The target is a bacterial response regulatory domain-containing protein: MSHVLVIDDDADVRWVISRAVQSDGHTVTEAADGQEGLRRFAEVPADLVITDILMPEREGIETIIELRRQRPDLPILAISGGSATTGREGLLESADLLGATRVLPKPFALEQLRAVVHGLLGGERA

The starting design is a 73-residue minibinder: MSREFRRHFRRVLRRKLAAGADLPRQPKRVAIHVFRELAEDPEVDQDAYDRELARIWNMTPPQALRALRRVLQ

Folding the sequences together gives this model.
């Protein structure tokens, strides 16, 4: 059992992600934006952070940068949608340069999300 | 979808439509709201719950609208 922080400004998407993670036996802290996410992480550290990088665009990226500065080895799953400025490949490269451990492009199946979360928390590399 | 789960889903869906849910414009959001209510209902078969949630989540909005309209029939 692990603790997961889910950051997404879409309450319905956040609930679905949280439900999927909880159904696998993990606990969840939710946040509606990056600033709340960073505050809650400081209060209750997580073993994995799932964040949407398209919450006002710079806030999502800044959240990843700050989490990585605080915890260099923290698994971070970035969820990316279609981009107004770059294609899907550009978003994936940007998330990698910013220190996300994995990127999951939208649209995604819940099975994909659960598999990626399992891999990041399964500790195969830890 | 089991007949039992479908009956519970339909009941909640009908109540949300009566309360003003905009099924044509937001079929997946309406469905998610139904799932959120069913998660709190102790009478609902939770074994089928996560599979049905994933099925609706994986649909496009037009597919979800058609699926929900079939539930209402």
């Amino acid at each position: 059992m692990s603790h997961v922080l889910v950051i997404d400004d879409d309450a319905d998407v956040r609930w679905v992600i949280s439900r999927a993670v909880q159904s696998d036996g993990h606990t969840v802290t939710e946040a509606a934006d990056g600033q709340e996410g960073l505050r809650r992480f400081a209060e209750v550290p997580a073993d994995l952070v799932i964040t949407d990088i398209l919450m006002p665009e710079r806030e999502g990226i800044e959240t990843i940068i700050e989490l990585r500065r605080q915890r260099p080895d923290l698994p971070i799953l970035a969820i990316s949608g279609g981009s107004a400025t770059t294609g899907r490949e550009g978003l994936l490269e940007s998330a990698d340069l910013l220190g996300a451990t994995r990127v999951l492009p939208k649209p995604f199946a819940l099975e994909q999300l659960r598999a990626v979360v399992h891999g990041l928390l399964g500790g195969e590399r830890a | 979808m089991s007949r039992e789960f479908r009956r519970h889903f339909r009941r909640v869906l009908r109540r949300k439509l009566a309360a003003g849910a905009d099924l044509p414009r937001q079929p997946k959001r309406v469905a998610i709201h139904v799932f959120r209510e069913l998660a709190e209902d102790p009478e609902v078969d939770q074994d089928a719950y996560d599979r049905e949630l994933a099925r609706i989540w994986n649909m496009t909005p037009p597919q979800a609208l058609r699926a929900l309209r079939r539930v209402l029939q």

The site on the target has two parts. One is a helix carrying A11, D12, V13, W15, V16, R19 and S23, preceded by D10 in a loop. The other runs from loop residues F108 and A109 into helical L110 and E111. The binder meets them with its second and third helices. All structures and outcomes here come from computation, and none has been measured in an experiment. Mutations always name binder residues, and each trial is compared with the current lead, initially the starting design.

What does I32R+A54I do? In the binder's second helix, I32 rests against target D12, W15 and V16, while A54 in the third touches target L110. The pair is computed to be strongly unfavorable, and no reliable binding arrangement emerges. A charged arginine may fit poorly beside tryptophan and valine, though the two mutations cannot be separated here.

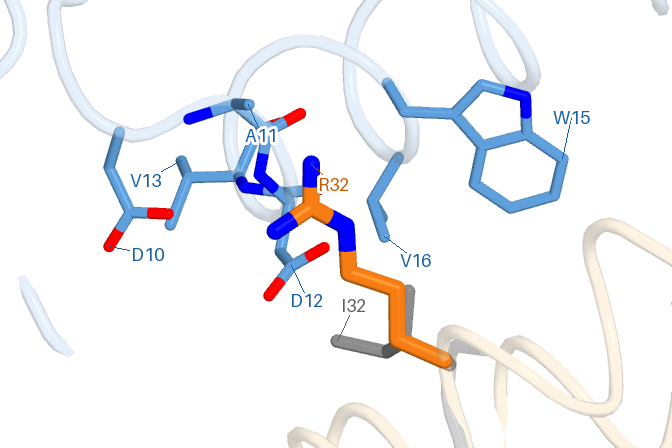
I32R, overlaid on the earlier pose near target D12, W15 and V16, with the old side chain gray, the new one orange and target residues blue. In every panel, a dashed line is a polar contact in that particular model; a bond that most other predictions lack is treated as absent in the text.

How does A39L+Q46I+A54G fare? A39 in the second helix grazes target W15 and R19, Q46 in the third grazes R19, and A54 meets L110. This variant underperforms badly in silico and cannot be placed with confidence. Glycine could loosen the helix and give up the L110 contact, or the leucine could crowd its neighbors.

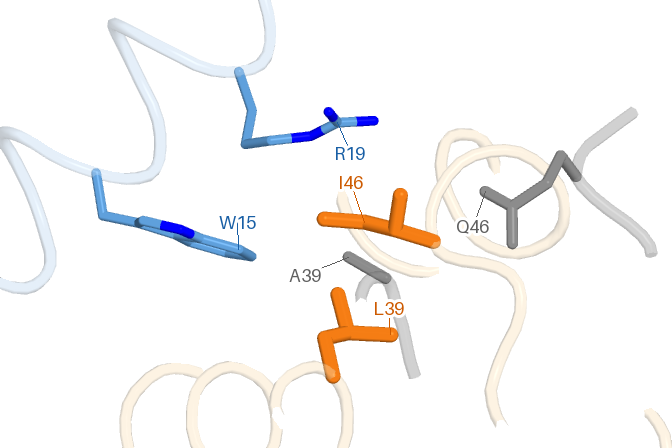
A39L and Q46I beside target W15 and R19.

Can Q26M+I56M make a difference? Neither Q26, in a loop, nor I56, in the third helix, keeps contact with the target. The change is computed to be favorable, and this design becomes the current lead. Neither methionine touches the target consistently, so the contacts do not explain the gain.

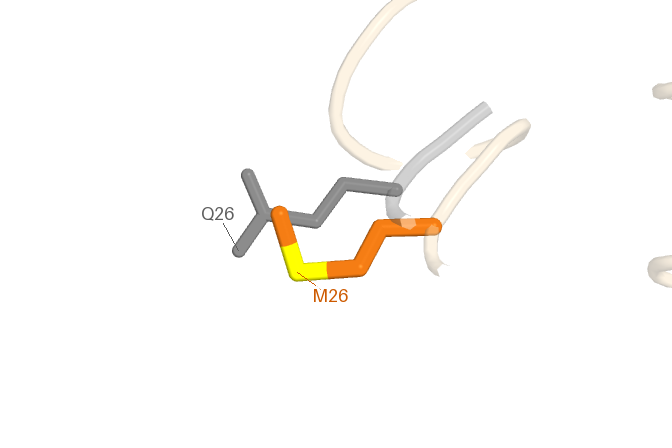
Q26M, with no target residue close enough to be drawn.

What follows from L53M+A54I+N58A, all in the third helix? L53 lies against target W15 and R19, and A54 against L110. N58 touches target A109 and hydrogen-bonds to the L110 backbone and to E111. The result is computed to be highly unfavorable, with the binder's position left uncertain. Alanine cannot make those side-chain hydrogen bonds, and methionine may fit W15 less snugly, but no single cause is established.

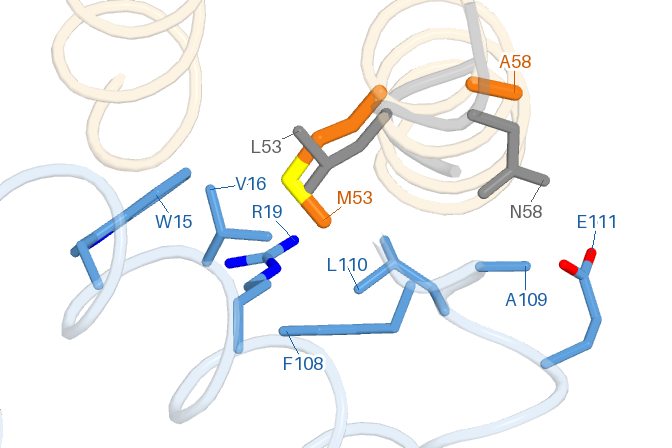
L53M and N58A among target W15, R19, A109, L110 and E111.

What about P24E+A39M+V71I? Loop residue P24 and fourth-helix V71 have no lasting target contact, and A39 only brushes target W15 and R19. The variant outperforms the current lead in silico and replaces it. M39 now packs against W15, as does binder I32, while binder Y49 loses its contact with R19. Better coverage of the tryptophan ring may help, although E24 and I71, still away from the target, could contribute indirectly.

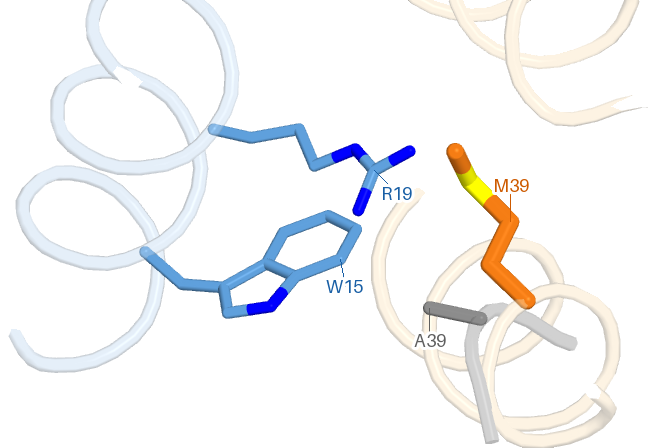
A39M next to target W15 and R19.

What happens when M39A+M56I restores two original residues? M39 sits against target W15, and M56 has no regular target partner. The reversal is computed to be unfavorable, so both methionines stay. A39 again only grazes W15 and R19, and binder I32 loses W15, although binder Y49 gains both. This suggests that at least one methionine helps in this setting, without showing which.

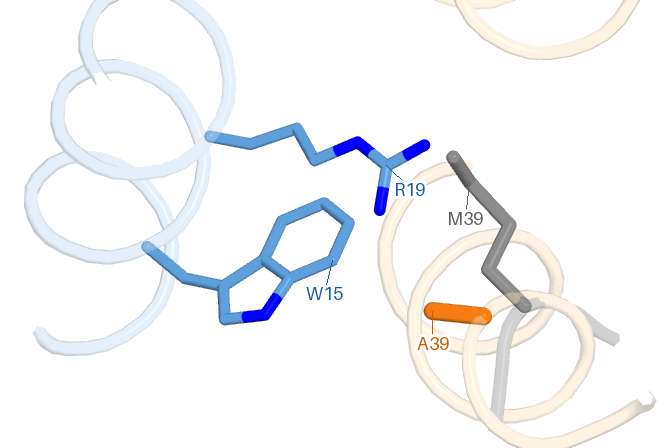
M39A alongside target W15 and R19.

How does the second helix respond to H33S+R36Y? H33 hydrogen-bonds to target D12, and R36 forms a salt bridge with D12 while lying against W15. In silico, the variant underperforms by a wide margin and yields no dependable complex. Serine may be too short to reach D12, and tyrosine lacks the positive charge that complements it.

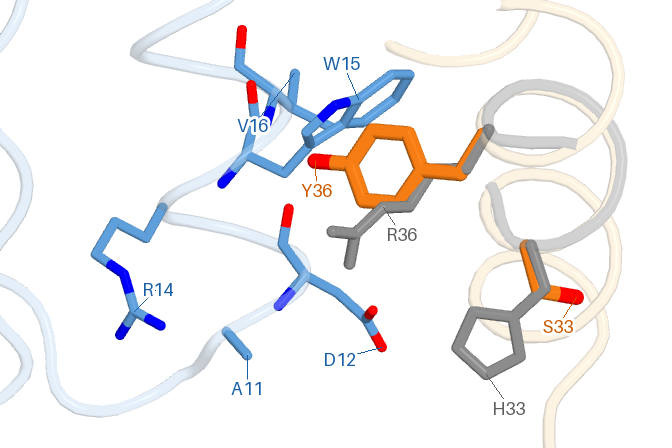
H33S and R36Y, overlaid on the earlier pose near target D12 and W15.

What comes of R29H+R36K+L53I? R29, in the second helix, forms salt bridges with target D10 and D12. R36 pairs with D12, and both R36 and L53 touch W15. The combination is computed to be very unfavorable. H29 hydrogen-bonds to D12, and K36 and I53 still touch W15, but the salt bridges to both aspartates disappear. Arginine's reach and broad charged tip probably matter, since even lysine misses D12.

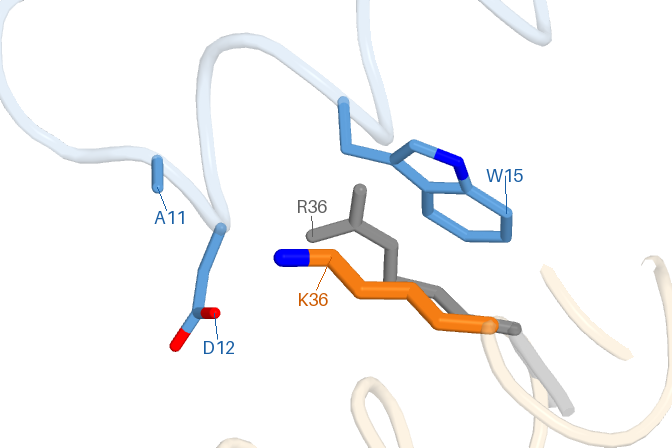
R36K near target A11, D12 and W15.

Where does R29L+R36E+M39R lead? The two arginines pair with the target's aspartates, and M39 covers part of W15. This design falls far behind, underperforming in silico with no trustworthy placement. A likely reason is that leucine removes one positive charge while glutamate puts a negative one near D12. R39 may also sit uneasily near target R19.

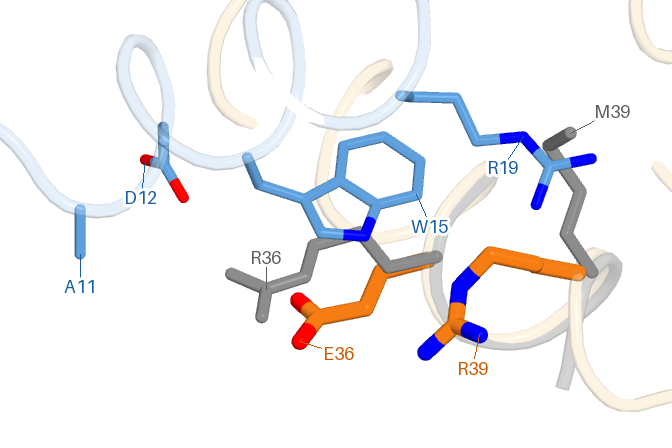
R36E and M39R, overlaid on the earlier pose near target D12, W15 and R19.

How does M39A+A48E+Y49L compare? M39 touches target W15, while third-helix A48 and Y49 have no stable target contact in the current lead. The set is computed to be favorable and is carried forward. A39 now packs against W15, L49 brushes R19, and binder Q46 gains a backbone hydrogen bond with R19. E48 stays clear of the target, and binder I32 loses W15. Replacing the bulky tyrosine may let the helices settle differently, making methionine at 39 dispensable.

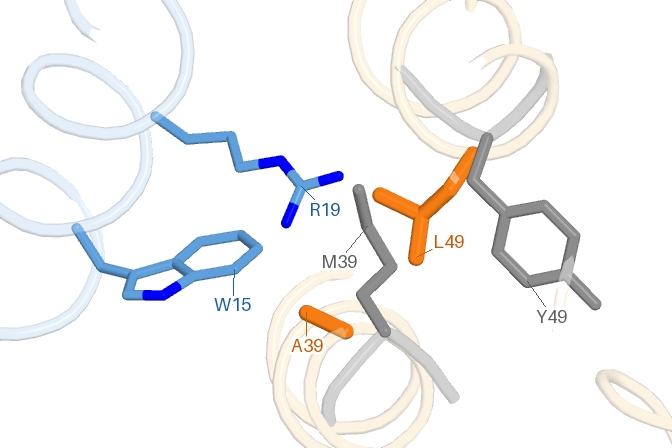
M39A and Y49L with target W15 and R19.

What is the effect of N58S+P61A+Q63E? N58 touches target A109 and hydrogen-bonds to L110 and E111, whereas fourth-helix P61 and Q63 make no persistent contact. The computed effect is roughly neutral, and the current lead stays. S58 only skims A109, A61 and E63 remain off the interface, and binder L53 picks up target V16. The hydrogen bonds of N58 appear to be expendable here.

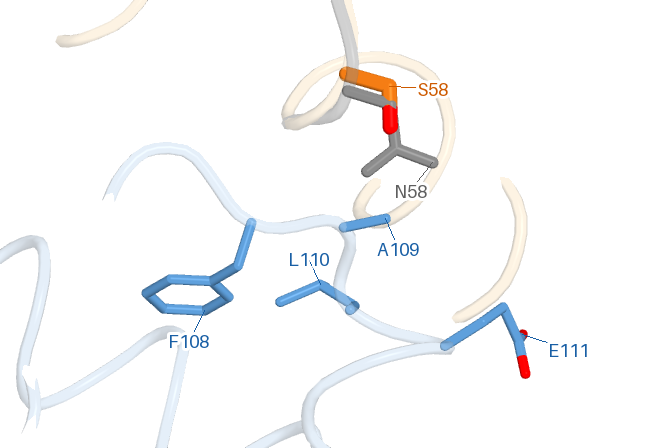
N58S beside target A109, L110 and E111.

And Q46I+A54I+N58D? Q46 hydrogen-bonds to target R19, A54 touches L110, and N58 bonds to L110 and E111. The variant performs about equally in silico and is not adopted. I46 lies against R19, I54 reaches L110, E111 and R114, and binder D50 gains target S23. D58 hydrogen-bonds to the L110 and E111 backbone but brings its negative charge close to E111. Extra packing may offset that repulsion. Since A54I is tolerated here, its partners look likelier causes of the earlier losses.

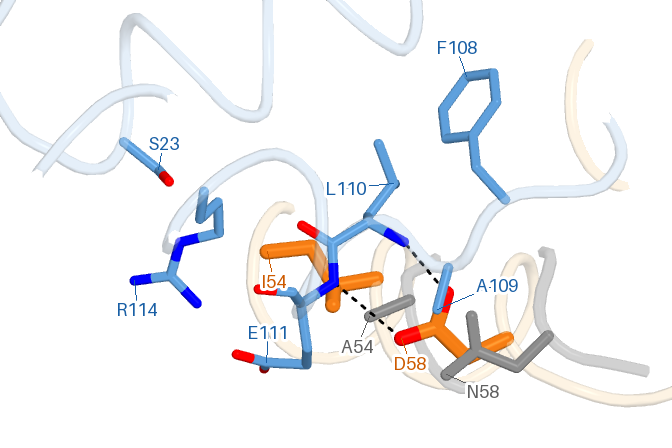
A54I and N58D near target L110, E111 and R114.

What does R29I+I32L bring? R29 pairs with target D10 and D12, and I32 rests on D12 and V16. These mutations are computed to be markedly unfavorable. I29 hardly reaches D12, L32 keeps only V16, and binder L53 loses target R19. Losing the salt bridges is a plausible cause, as every variant that replaces R29 does poorly, though never with that mutation alone.

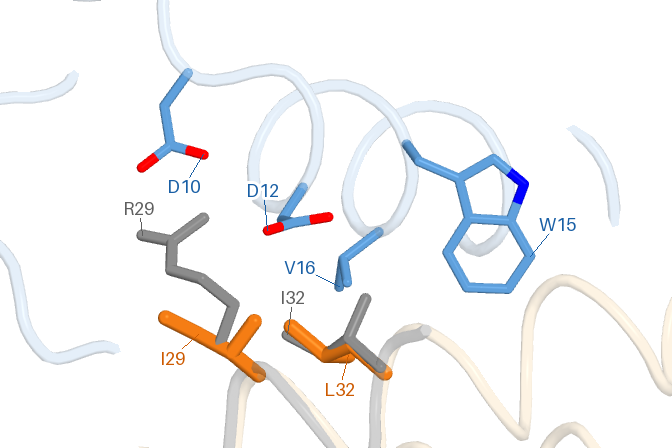
R29I and I32L facing target D10, D12, W15 and V16.

How does A39Q+D50Q turn out? A39 sits against target W15, and third-helix D50 forms a salt bridge with R19. The pair underperforms severely in silico, leaving no convincing binding arrangement. Neutral Q50 cannot balance the arginine's charge, and polar Q39 may suit the tryptophan surface less well than alanine or methionine.

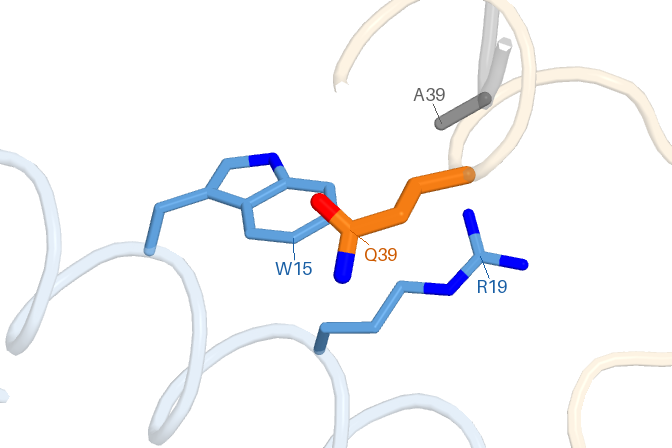
A39Q, overlaid on the earlier pose near target W15 and R19.

What if the mutations are R36K+D50A? R36 pairs with target D12 and touches W15, while D50 pairs with R19. The outcome is computed to be sharply unfavorable. The binder shifts, and neither new residue holds a target contact. Binder R29 also loses D10, H33 loses D12, and A39 loses W15. The two original salt bridges may together hold the helices in register.

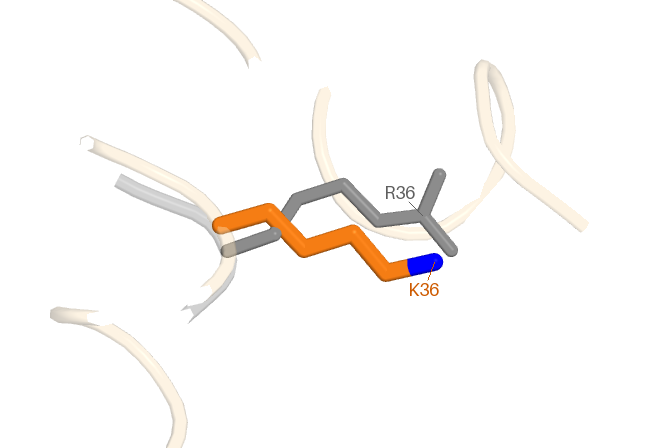
R36K, with the old binder overlaid on the new pose and no target residue close enough to be drawn.

What does L49Q+D50N do around target R19? L49 lightly touches that arginine, and D50 pairs with its charge. The variant greatly underperforms the current lead in silico. Both amides hydrogen-bond to R19, but the salt bridge is gone, as are the contact of binder A39 with W15 and the backbone bond of Q46 with R19. Asparagine resembles aspartate in shape, so the charge probably matters, although L49Q may share responsibility.

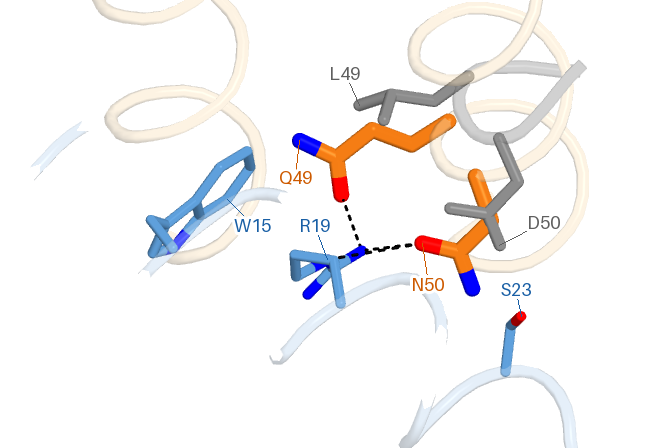
L49Q and D50N near target W15, R19 and S23.

The best design overall comes from the M39A+A48E+Y49L trial. It carries P24E+Q26M+A48E+Y49L+I56M+V71I, with alanine restored at 39, and far outperforms the start in silico, with a confidently predicted interface: MSREFRRHFRRVLRRKLAAGADLERMPKRVAIHVFRELAEDPEVDQDELDRELARMWNMTPPQALRALRRILQ

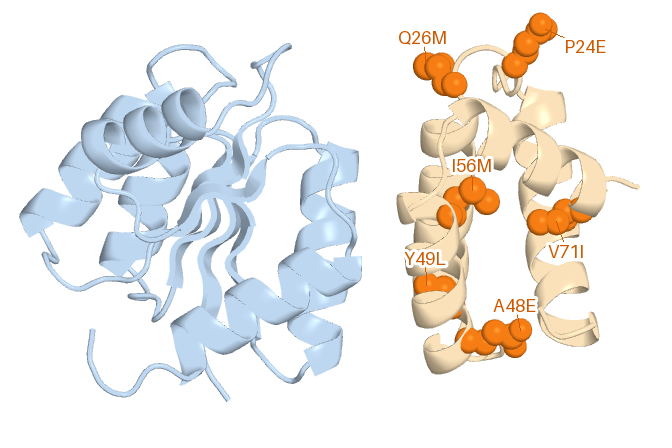
The final complex, with the target pale blue, the binder pale orange and side chains that differ from the start as orange spheres.

For this target, the predictions favor matched charges around a nonpolar center. Binder R29 and R36 supply arginines for the acidic D10 and D12 patch, supported by H33, while D50 supplies a negative charge for target R19, with Q46 hydrogen-bonding alongside. Between them, binder F35, A39 and L53 cover target W15, and I32 meets V16. Binder W57 spans target V13, V16, F108 and L110, though neither it nor F35 is ever varied.

Positions 46, 54 and 58 appear more flexible, and position 39 accepts alanine or methionine depending on its surroundings. Most retained mutations lie off the interface, so contacts explain only part of the gain. Because mutations always come in groups, individual roles remain inferences, but the predictions consistently disfavor variants that replace R29 or R36, even with lysine at 36, or that remove the charge of D50.